# Designing a minibinder for a universal stress protein

The target is a universal stress protein from Amycolatopsis.

Target sequence: MDLNDAPVVVGVDGSPASRAALRWAVTEAAATGREVRAVAAWSYAPALEPGGTVLPVDEMAAAHRRTLDEVIARTVGKEPGVKVDALLIEGDPVDALLEASKDASLLALGSHGRGLLMTALLGSVSARCLRRATCPVLIFPAQVVPDEPADDLATSA

Starting binder: MSAFEEFVEASREAFELARRLGVQLDVILDAEGRLTVRVVPPEERARRGRSALNSPPLREKARKMLDAWDEYRRERRR

Modelled complex:
């Protein structure tokens, strides 16, 4: 595998941090001749609503796909100048991101996701990816106050 | 090998070492384009103390990552 051609993979959930990661990835991929792989995960979890029916899985998937396409378009435009592959994957978001990034030059993630996985310092998805990824993982922070201190090893100049 | 490729390779080595040490390695990009490399203990290790957090080999690999990132940034601004 040639790292010069390896894609930049971005986890996308519509959060400000994930949109910042996507903007950065598109800029860097354009500069280095790479593609962007924008990955979103979702879970089919039909909920029982009073008096309602459960939406079919394919209709829920289509809705998630439309949301992903819209987030990408709003973030980097409809013609961003590089190939942005939008991947919607049903399942555990960590497994989806790790699989999609096996051949990646790097994986870019927001520090927190939107609404479903918010934690005090780092979302569970980001933390799990950081421990298991086989490529670099870059975190784009939100303004979140950490609840436990961590030691900085180094800061770039 | 380009500065970006050096960053990727150094990062793979640092993440591998962090995994072997049982710690989480956070690589965080700020708005100014600086990277900070942080070690976050797992919950179990946090209860027992923080000796693995000050790992000289991990600190050396983190420095290599950041040096390559700085060179990559210089190339991108030209």
């Amino acid at each position: 595998m040639d790292l010069n051609d390896a894609p930049v993979v971005v986890g996308v959930d519509g959060s400000p941090a994930s949109r910042a990661a996507l903007r950065w990835a598109v800029t860097e991929a354009a500069a280095t001749g790479r593609e962007v792989r924008a990955v979103a995960a979702w879970s089919y979890a039909p909920a029982l609503e009073p008096g309602g029916t459960v939406l079919p899985v394919d209709e829920m998937a289509a809705a998630h796909r439309r949301t992903l396409d819209e987030v990408i378009a709003r973030t980097v435009g409809k013609e961003p100048g590089v190939k942005v592959d939008a991947l919607l994957i049903e399942g555990d978001p960590v497994d989806a991101l790790l699989e999609a990034s096996k051949d990646a030059s790097l994986l870019a993630l927001g520090s927190h996701g939107r609404g479903l996985l918010m934690t005090a310092l780092l979302g569970s998805v980001s933390a799990r990816c950081l421990r298991r990824a086989t490529c670099p993982v870059l975190i784009f922070p939100a303004q979140v106050v950490p609840d436990e201190p961590a030691d900085d090893l180094a800061t770039s100049a | 090998m380009s500065a970006f490729e050096e960053f990727v390779e150094a990062s793979r080595e640092a993440f591998e070492l962090a995994r072997r040490l049982g710690v989480q390695l956070d690589v965080i990009l700020d708005a100014e384009g600086r990277l900070t490399v942080r070690v976050v203990p797992p919950e179990e290790r946090a209860r027992r103390g923080r000796s693995a957090l000050n790992s000289p080999p991990l600190r050396e690999k983190a420095r290599k990552m950041l040096d390559a990132w700085d060179e990559y940034r210089r190339e991108r601004r030209r």

Every structure and binding outcome here is a computed prediction, not a measurement.

## Strand 1 and helix 3

Each variant is compared with its parent, the best design so far. The binder's Val27, in strand 1, makes a backbone hydrogen bond with target Ile139. Is V27A a predicted gain, loss or no change?

Result: A large predicted gain, and this variant becomes the parent. The backbone bond survives, the binder settles differently, and its Leu29 now reaches target Leu138. A smaller side chain probably lets the two strands fit together more snugly.

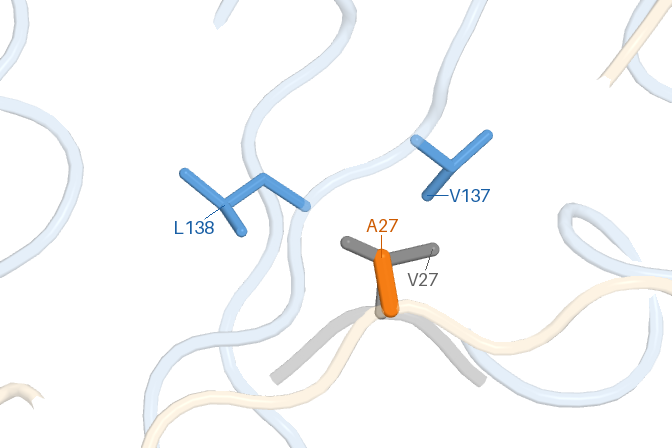
V27A near target Val137 and Leu138, with the old side chain gray, the new one orange and target residues blue. These views use one predicted model apiece and draw its polar contacts as dashes; the discussion ignores those that don't recur across predictions.

In binder helix 3, Trp69 rests against target Trp24 and Leu138. Would W69Y make the modelled complex more or less stable?

Result: Much less stable in the model. Tyr69 finds no lasting partner. The binder moves, picking up contacts through helix 1 but losing others, including Tyr72's hydrogen bond to target Trp24. Tyrosine's smaller, more polar ring seems unable to cover this hydrophobic patch.

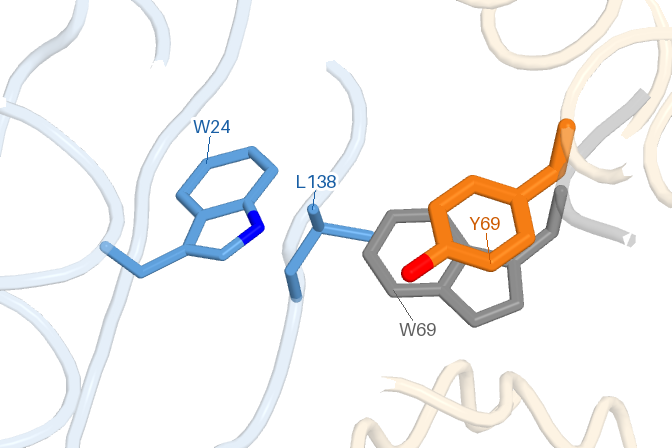
W69Y beside target Trp24 and Leu138.

## Around target Leu130 and Arg131

The binder's Phe15, in helix 1, lies against target Pro136 and Val137, and its Leu25 grazes target Leu130. Arg45 and Arg48, in a loop and helix 2, stay clear of the target. Is the F15Y, L25F, R45Y, R48M variant predicted to bind more poorly than the parent?

Result: Yes, it is predicted to be much poorer. Tyr15 hydrogen-bonds to the backbone of target Leu130 and Ala133 but leaves Val137, while the other swaps add no contact. Burying a hydroxyl may cost more than those bonds repay, though any of the four swaps could be responsible.

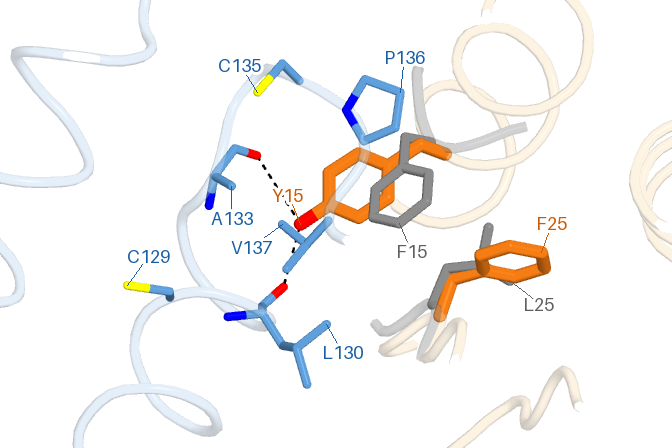
F15Y and L25F near target Leu130, Ala133, Pro136 and Val137.

On the binder's strand 1, Gln24 touches target Leu130 and Arg131, and Ala27 pairs with Ile139. On its helix 3, Trp69 meets target Trp24 and Leu138, and Tyr72 hydrogen-bonds to Trp24 and Glu28. Is a version with Q24N, A27F, W69Y and Y72W expected to bind better?

Result: No, it is expected to bind far worse, and no reliable complex emerges. W69Y was already costly alone, and a bulky Phe27 could add crowding.

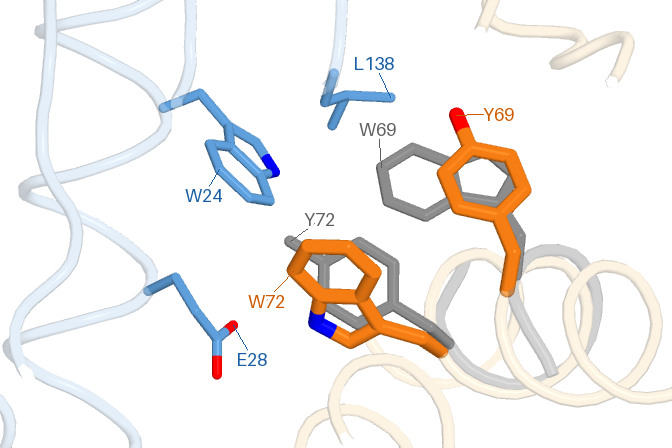
Y72W and W69Y laid onto the parent's pose, near target Trp24, Glu28 and Leu138.

Q24L alone puts a hydrophobic side chain where the binder's glutamine meets target Leu130 and Arg131. Predicted gain, loss or no change?

Result: A predicted loss. The binder repositions, and Leu24 keeps Arg131 but lets go of Leu130. The shorter, branched leucine may span the pair less easily.

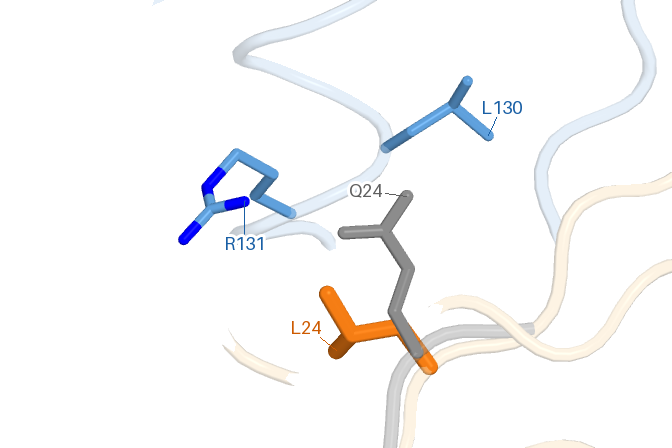
Q24L by target Leu130 and Arg131, with the old binder laid onto the new pose.

## The beginning of helix 1

The binder's Glu6 has no regular partner on the target. With its charge reversed by E6R, would the predicted complex be more or less stable?

Result: About equally stable in the prediction, so the parent stays. Arg6 also misses the target, which is probably why the charge matters little.

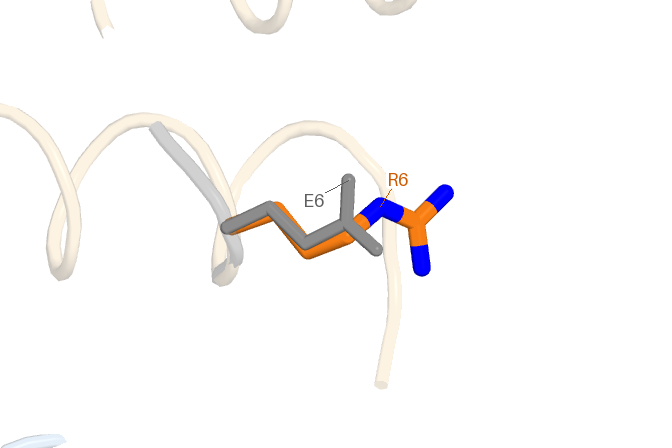
E6R, with no target residue close enough to be drawn.

The binder's Phe4 nestles against target Trp24, Glu28 and Thr32, and its Glu5 forms a salt bridge with target Arg34. On the binder strand, Asp26 touches target Leu130 and Ala27 pairs with Ile139. Is the F4W, E5I, D26E, A27Q variant a poorer predicted binder?

Result: Yes, a far poorer predicted binder. Trp4, Glu26 and Gln27 keep the old partners, but Ile5 cannot form the salt bridge. As the binder moves, Phe15 loses target Val137 and Gln24 loses target Leu130. The missing charge and the extra bulk at 27 are both plausible causes.

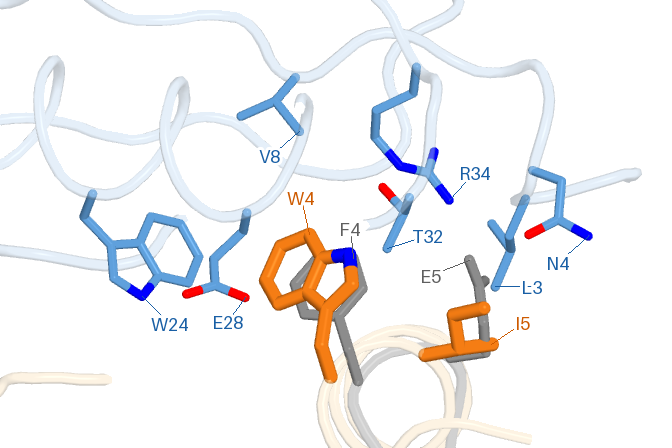
F4W and E5I near target Asn4, Trp24, Glu28, Thr32 and Arg34.

## Along strand 1 and its neighbours

At the end of the binder's strand 1, Asp30 only brushes target Pro141. Is the D30M version predicted to be the better binder?

Result: No, it is predicted to be much poorer. Met30 makes the same faint contact, while neighbouring Leu29 loses target Leu138. The contacts hardly explain so large a drop, but aspartate may help shape the adjoining loop.

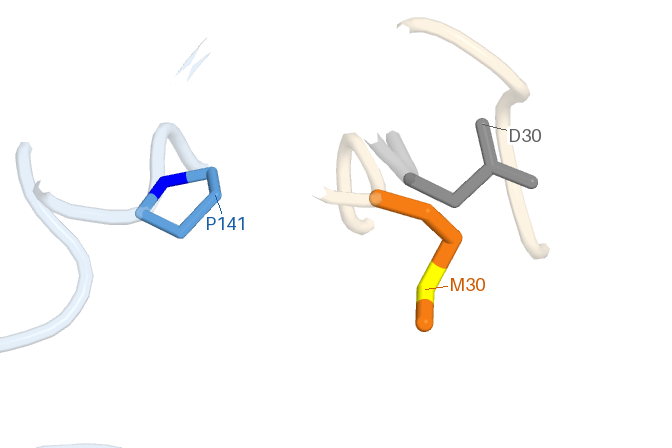
D30M beside target Pro141.

The binder's Ser11 touches target Pro136. Its Ala27, Ile28 and Leu29 run alongside target Ile139, with Leu29 also meeting Leu138 and Phe140. Do S11L, A27I, I28S and L29I together give a predicted gain, loss or no change?

Result: A large predicted loss. Leu11 adds target Leu106, Ile27 reaches target Leu138, and positions 28 and 29 keep their partners. However, the binder shifts, and Trp69 loses Leu138. Ile27 may be taking space the tryptophan needs, though no swap is isolated here.

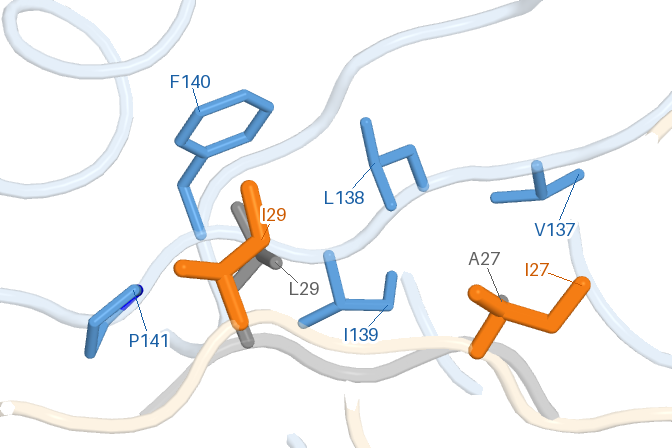
L29I and A27I along target Val137 to Pro141.

The binder's Val8 touches target Ser105, its Ala27 pairs with Ile139, and its Arg76 forms a salt bridge with target Glu28. Arg45 is out of contact. Would V8A, A27L, R45E and R76W leave the modelled complex more or less stable?

Result: Less stable, as modelled. Ala8 and Glu45 touch nothing, Leu27 reaches target Leu138, and Trp76 trades the salt bridge for target Trp24, Val144 and Pro146. In the altered pose, binder Ala31 also bonds to the backbone of target Val145. The additions apparently do not offset what is given up.

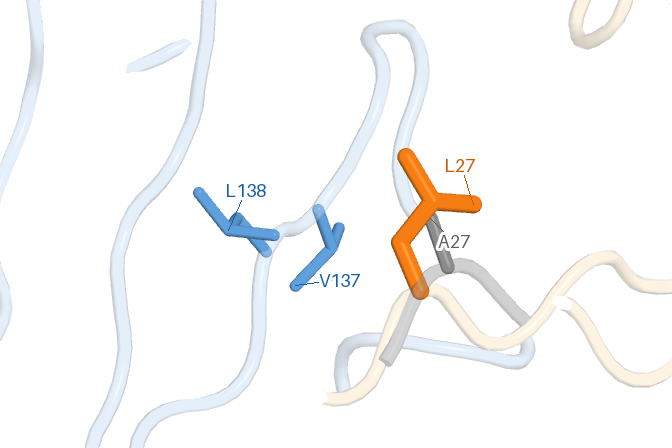
A27L near target Val137 and Leu138.

The binder's Ser11 and Ile28 sit against target Pro136 and Ile139, respectively. Its Asp30 skims target Pro141, and Arg38, in strand 2, skims target Leu121. Is the S11V, I28W, D30Y, R38F variant expected to be a poorer binder?

Result: Yes, it is expected to be far poorer, and the model cannot place it convincingly. Large rings at 28 and 30 might obstruct strand pairing, but there are no trustworthy contacts to check.

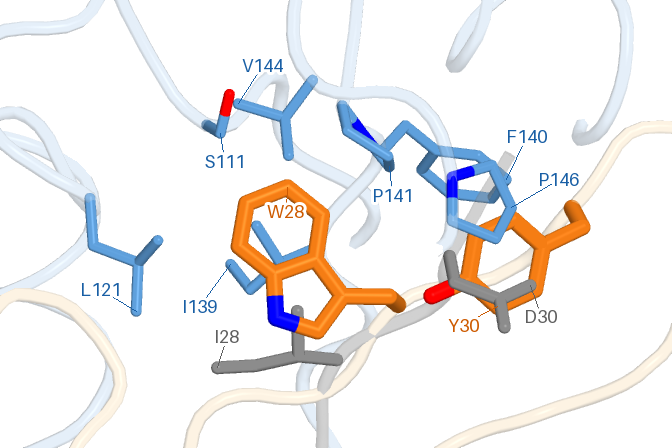
I28W and D30Y near target Leu121, Ile139, Pro141 and Val144.

The binder's Glu5 pairs with target Arg34, while its Arg12, Leu25 and Asp30 lightly touch target Pro136, Leu130 and Pro141, respectively. Is a version carrying E5V, R12Q, L25M and D30F a better predicted binder?

Result: No, a much poorer predicted binder. The complex rearranges, with Val5 on target Thr32, Gln12 on target Leu3, and Met25 and Phe30 out of contact. Losing the salt bridge could contribute, as could removing Asp30, which was costly to replace with methionine.

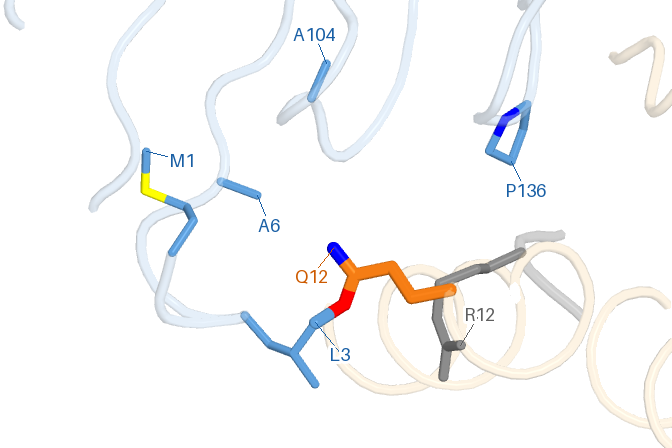
R12Q near target Leu3, Ala104 and Pro136.

The binder's Leu29 sits against target Leu138 and Phe140 while its backbone bonds to Ile139. Predicted gain, loss or no change from L29K?

Result: A large predicted loss, with no dependable docking arrangement. Lysine would bring a charge into a hydrophobic site, probably disrupting the strand pairing as well.

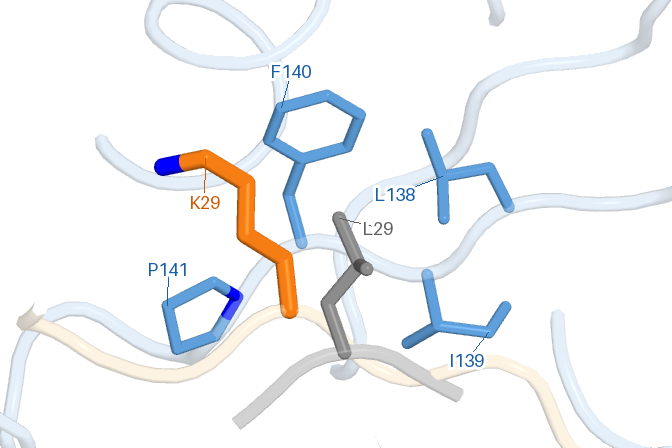
L29K by target Leu138, Ile139, Phe140 and Pro141.

## The face of helix 1

The binder's Val8 touches target Ser105, its Ser11 touches Pro136, and its Gln24 touches Leu130 and Arg131. Asp70, on helix 3, has no stable partner. With V8L, S11H, Q24L and D70A, is the predicted complex more or less stable?

Result: More stable in the prediction, and all four swaps pass into the new parent. Leu8 meets target Leu106, and His11 covers target Pro136 and Val137. Leu24 keeps only Arg131, and Ala70 stays out of contact. As the binder adjusts, its Arg12 settles on Pro136 and its Phe15 exchanges Val137 for Thr134 and Cys135.

Since Q24L alone was unfavorable, the larger side chains at 8 and 11 are the likelier contributors, perhaps by filling the space between helix and target. Neither is tested separately.

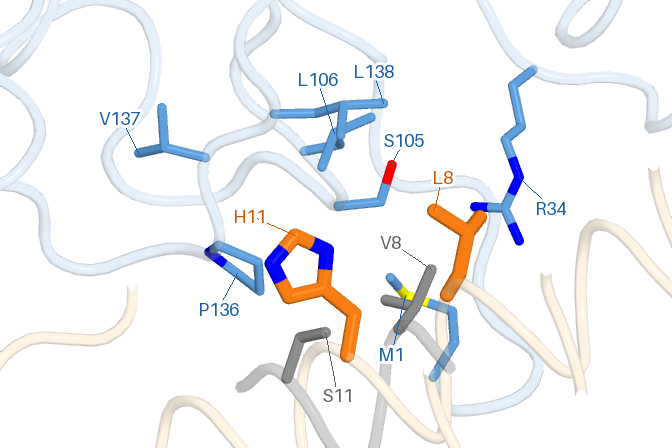
V8L and S11H near target Ser105, Leu106, Pro136 and Val137.

## Strand 1, its loop and the nearby helix

In this parent, Ala31 in the loop after strand 1 makes a backbone hydrogen bond with target Val145. Is the A31G variant predicted to bind more poorly?

Result: Yes, it is a poorer predicted binder. The bond disappears and the binder moves. Glycine has the same backbone bonding groups, so its greater flexibility is the likely cause.

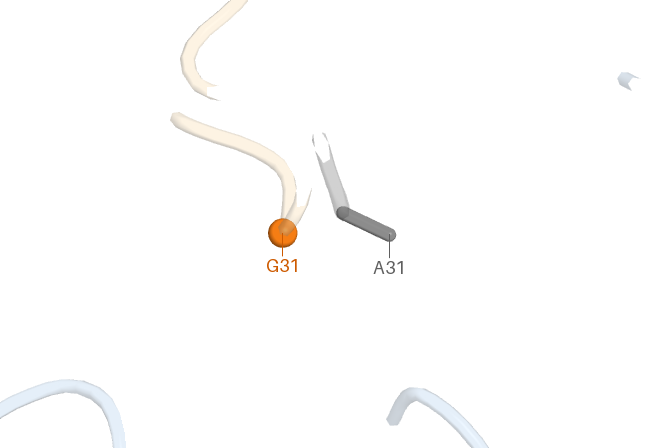
A31G, with the old binder laid onto the new pose and no target residue close enough to be drawn.

The binder's Ile28 leans on target Ile139. Is the smaller, more polar I28T version expected to bind better?

Result: No, it is expected to bind worse. Thr28 touches both Ile139 and Pro141, and the repositioned binder makes new contacts elsewhere. But its Trp69 loses target Leu138, and its Tyr72 loses the hydrogen bond to target Trp24. Isoleucine may hold the strand in a position that also suits helix 3.

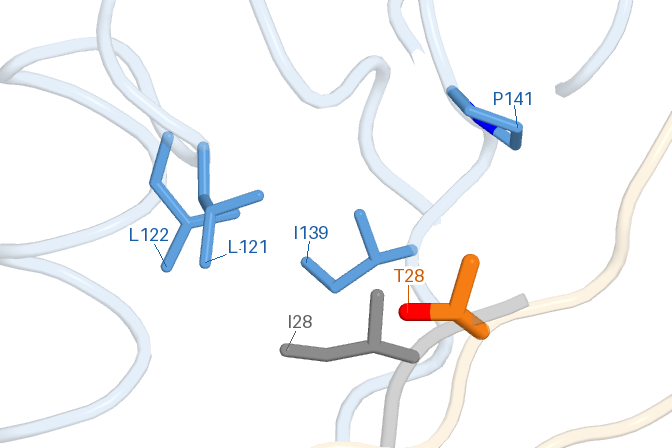
I28T near target Leu121, Leu122, Ile139 and Pro141.

The binder's Phe15 now lies across target Thr134, Cys135 and Pro136. Is F15Y, on its own, a predicted gain, loss or no change?

Result: A predicted loss. Tyr15 keeps those partners and hydrogen-bonds to the backbone of target Ala133 and Cys135, with a change in the binder's placement. As in the earlier Tyr15 variant, the new bonds may not repay the cost of accommodating a hydroxyl.

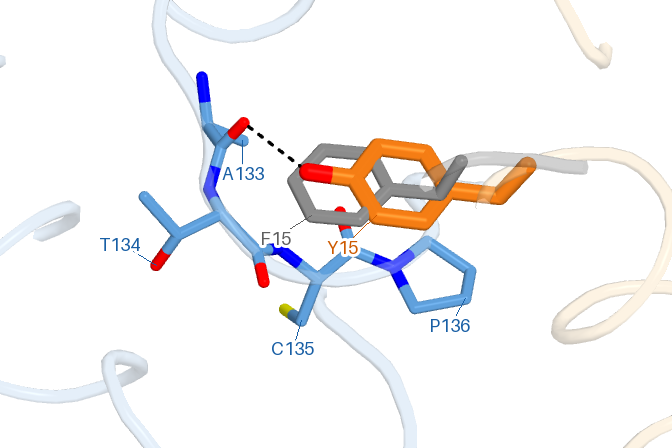
F15Y against target Ala133, Thr134, Cys135 and Pro136.

The binder's Asp26, in strand 1, rests on target Leu130. Would lengthening it with D26E make the modelled complex more or less stable?

Result: About equally stable in the model, so Asp26 stays. Glu26 keeps the charge and only grazes Leu130, suggesting that little depends on a close fit here.

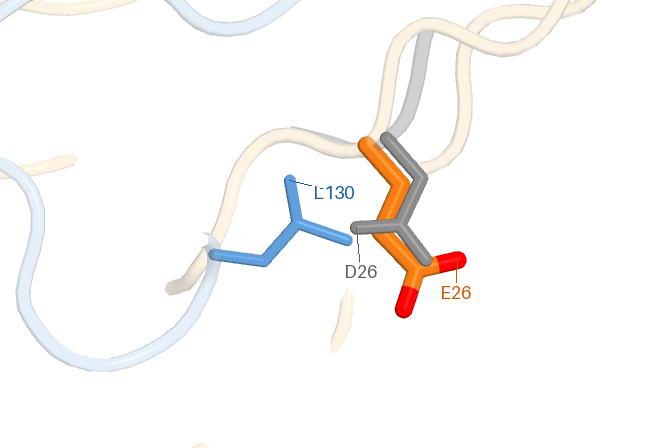
D26E beside target Leu130.

## What this target wants

The best design combines V27A with V8L, S11H, Q24L and D70A. It is predicted to bind far better than the start, with a confidently modelled interface.

Final binder: MSAFEEFLEAHREAFELARRLGVLLDAILDAEGRLTVRVVPPEERARRGRSALNSPPLREKARKMLDAWAEYRRERRR

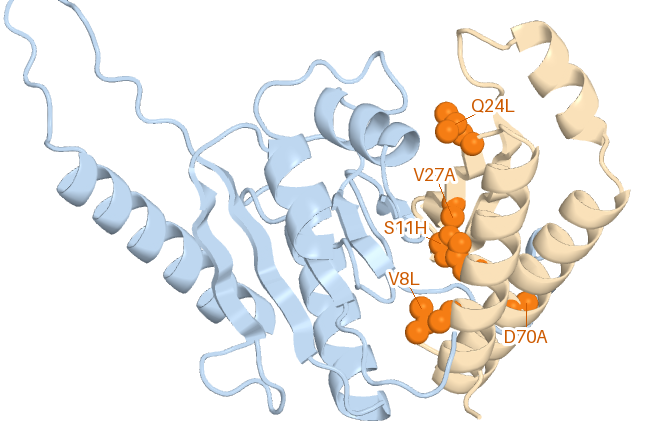
The final complex, with the target pale blue, the binder pale orange and side chains that differ from the start as orange spheres.

The predictions favor a binder strand that pairs with target Ile139 through the backbones of positions 27 and 29. They prefer a small alanine at 27, isoleucine at 28, and leucine at 29 against target Leu138 and Phe140. Asp30 is worth keeping, as is Ala31 for its backbone bond to target Val145.

On binder helix 3, they favor tryptophan at 69 against target Trp24 and Leu138. Tyr72 and Arg76 supply polar bonds to target Glu28, though neither is tested alone. On helix 1, Phe4 sits by target Trp24, Leu8 and His11 cover target Leu106, Pro136 and Val137, and Arg12 bonds to the backbone of target Ala104. Position 15 does better with phenylalanine than with tyrosine.

The predictions argue against a charge at 29, a smaller polar residue at 28, glycine at 31, tyrosine at 69 and probably bulk at 27. Arginine at 6 and glutamate at 26 are tolerated. An added contact or hydrogen bond is no guarantee of better predicted binding, especially when it displaces contacts already in place.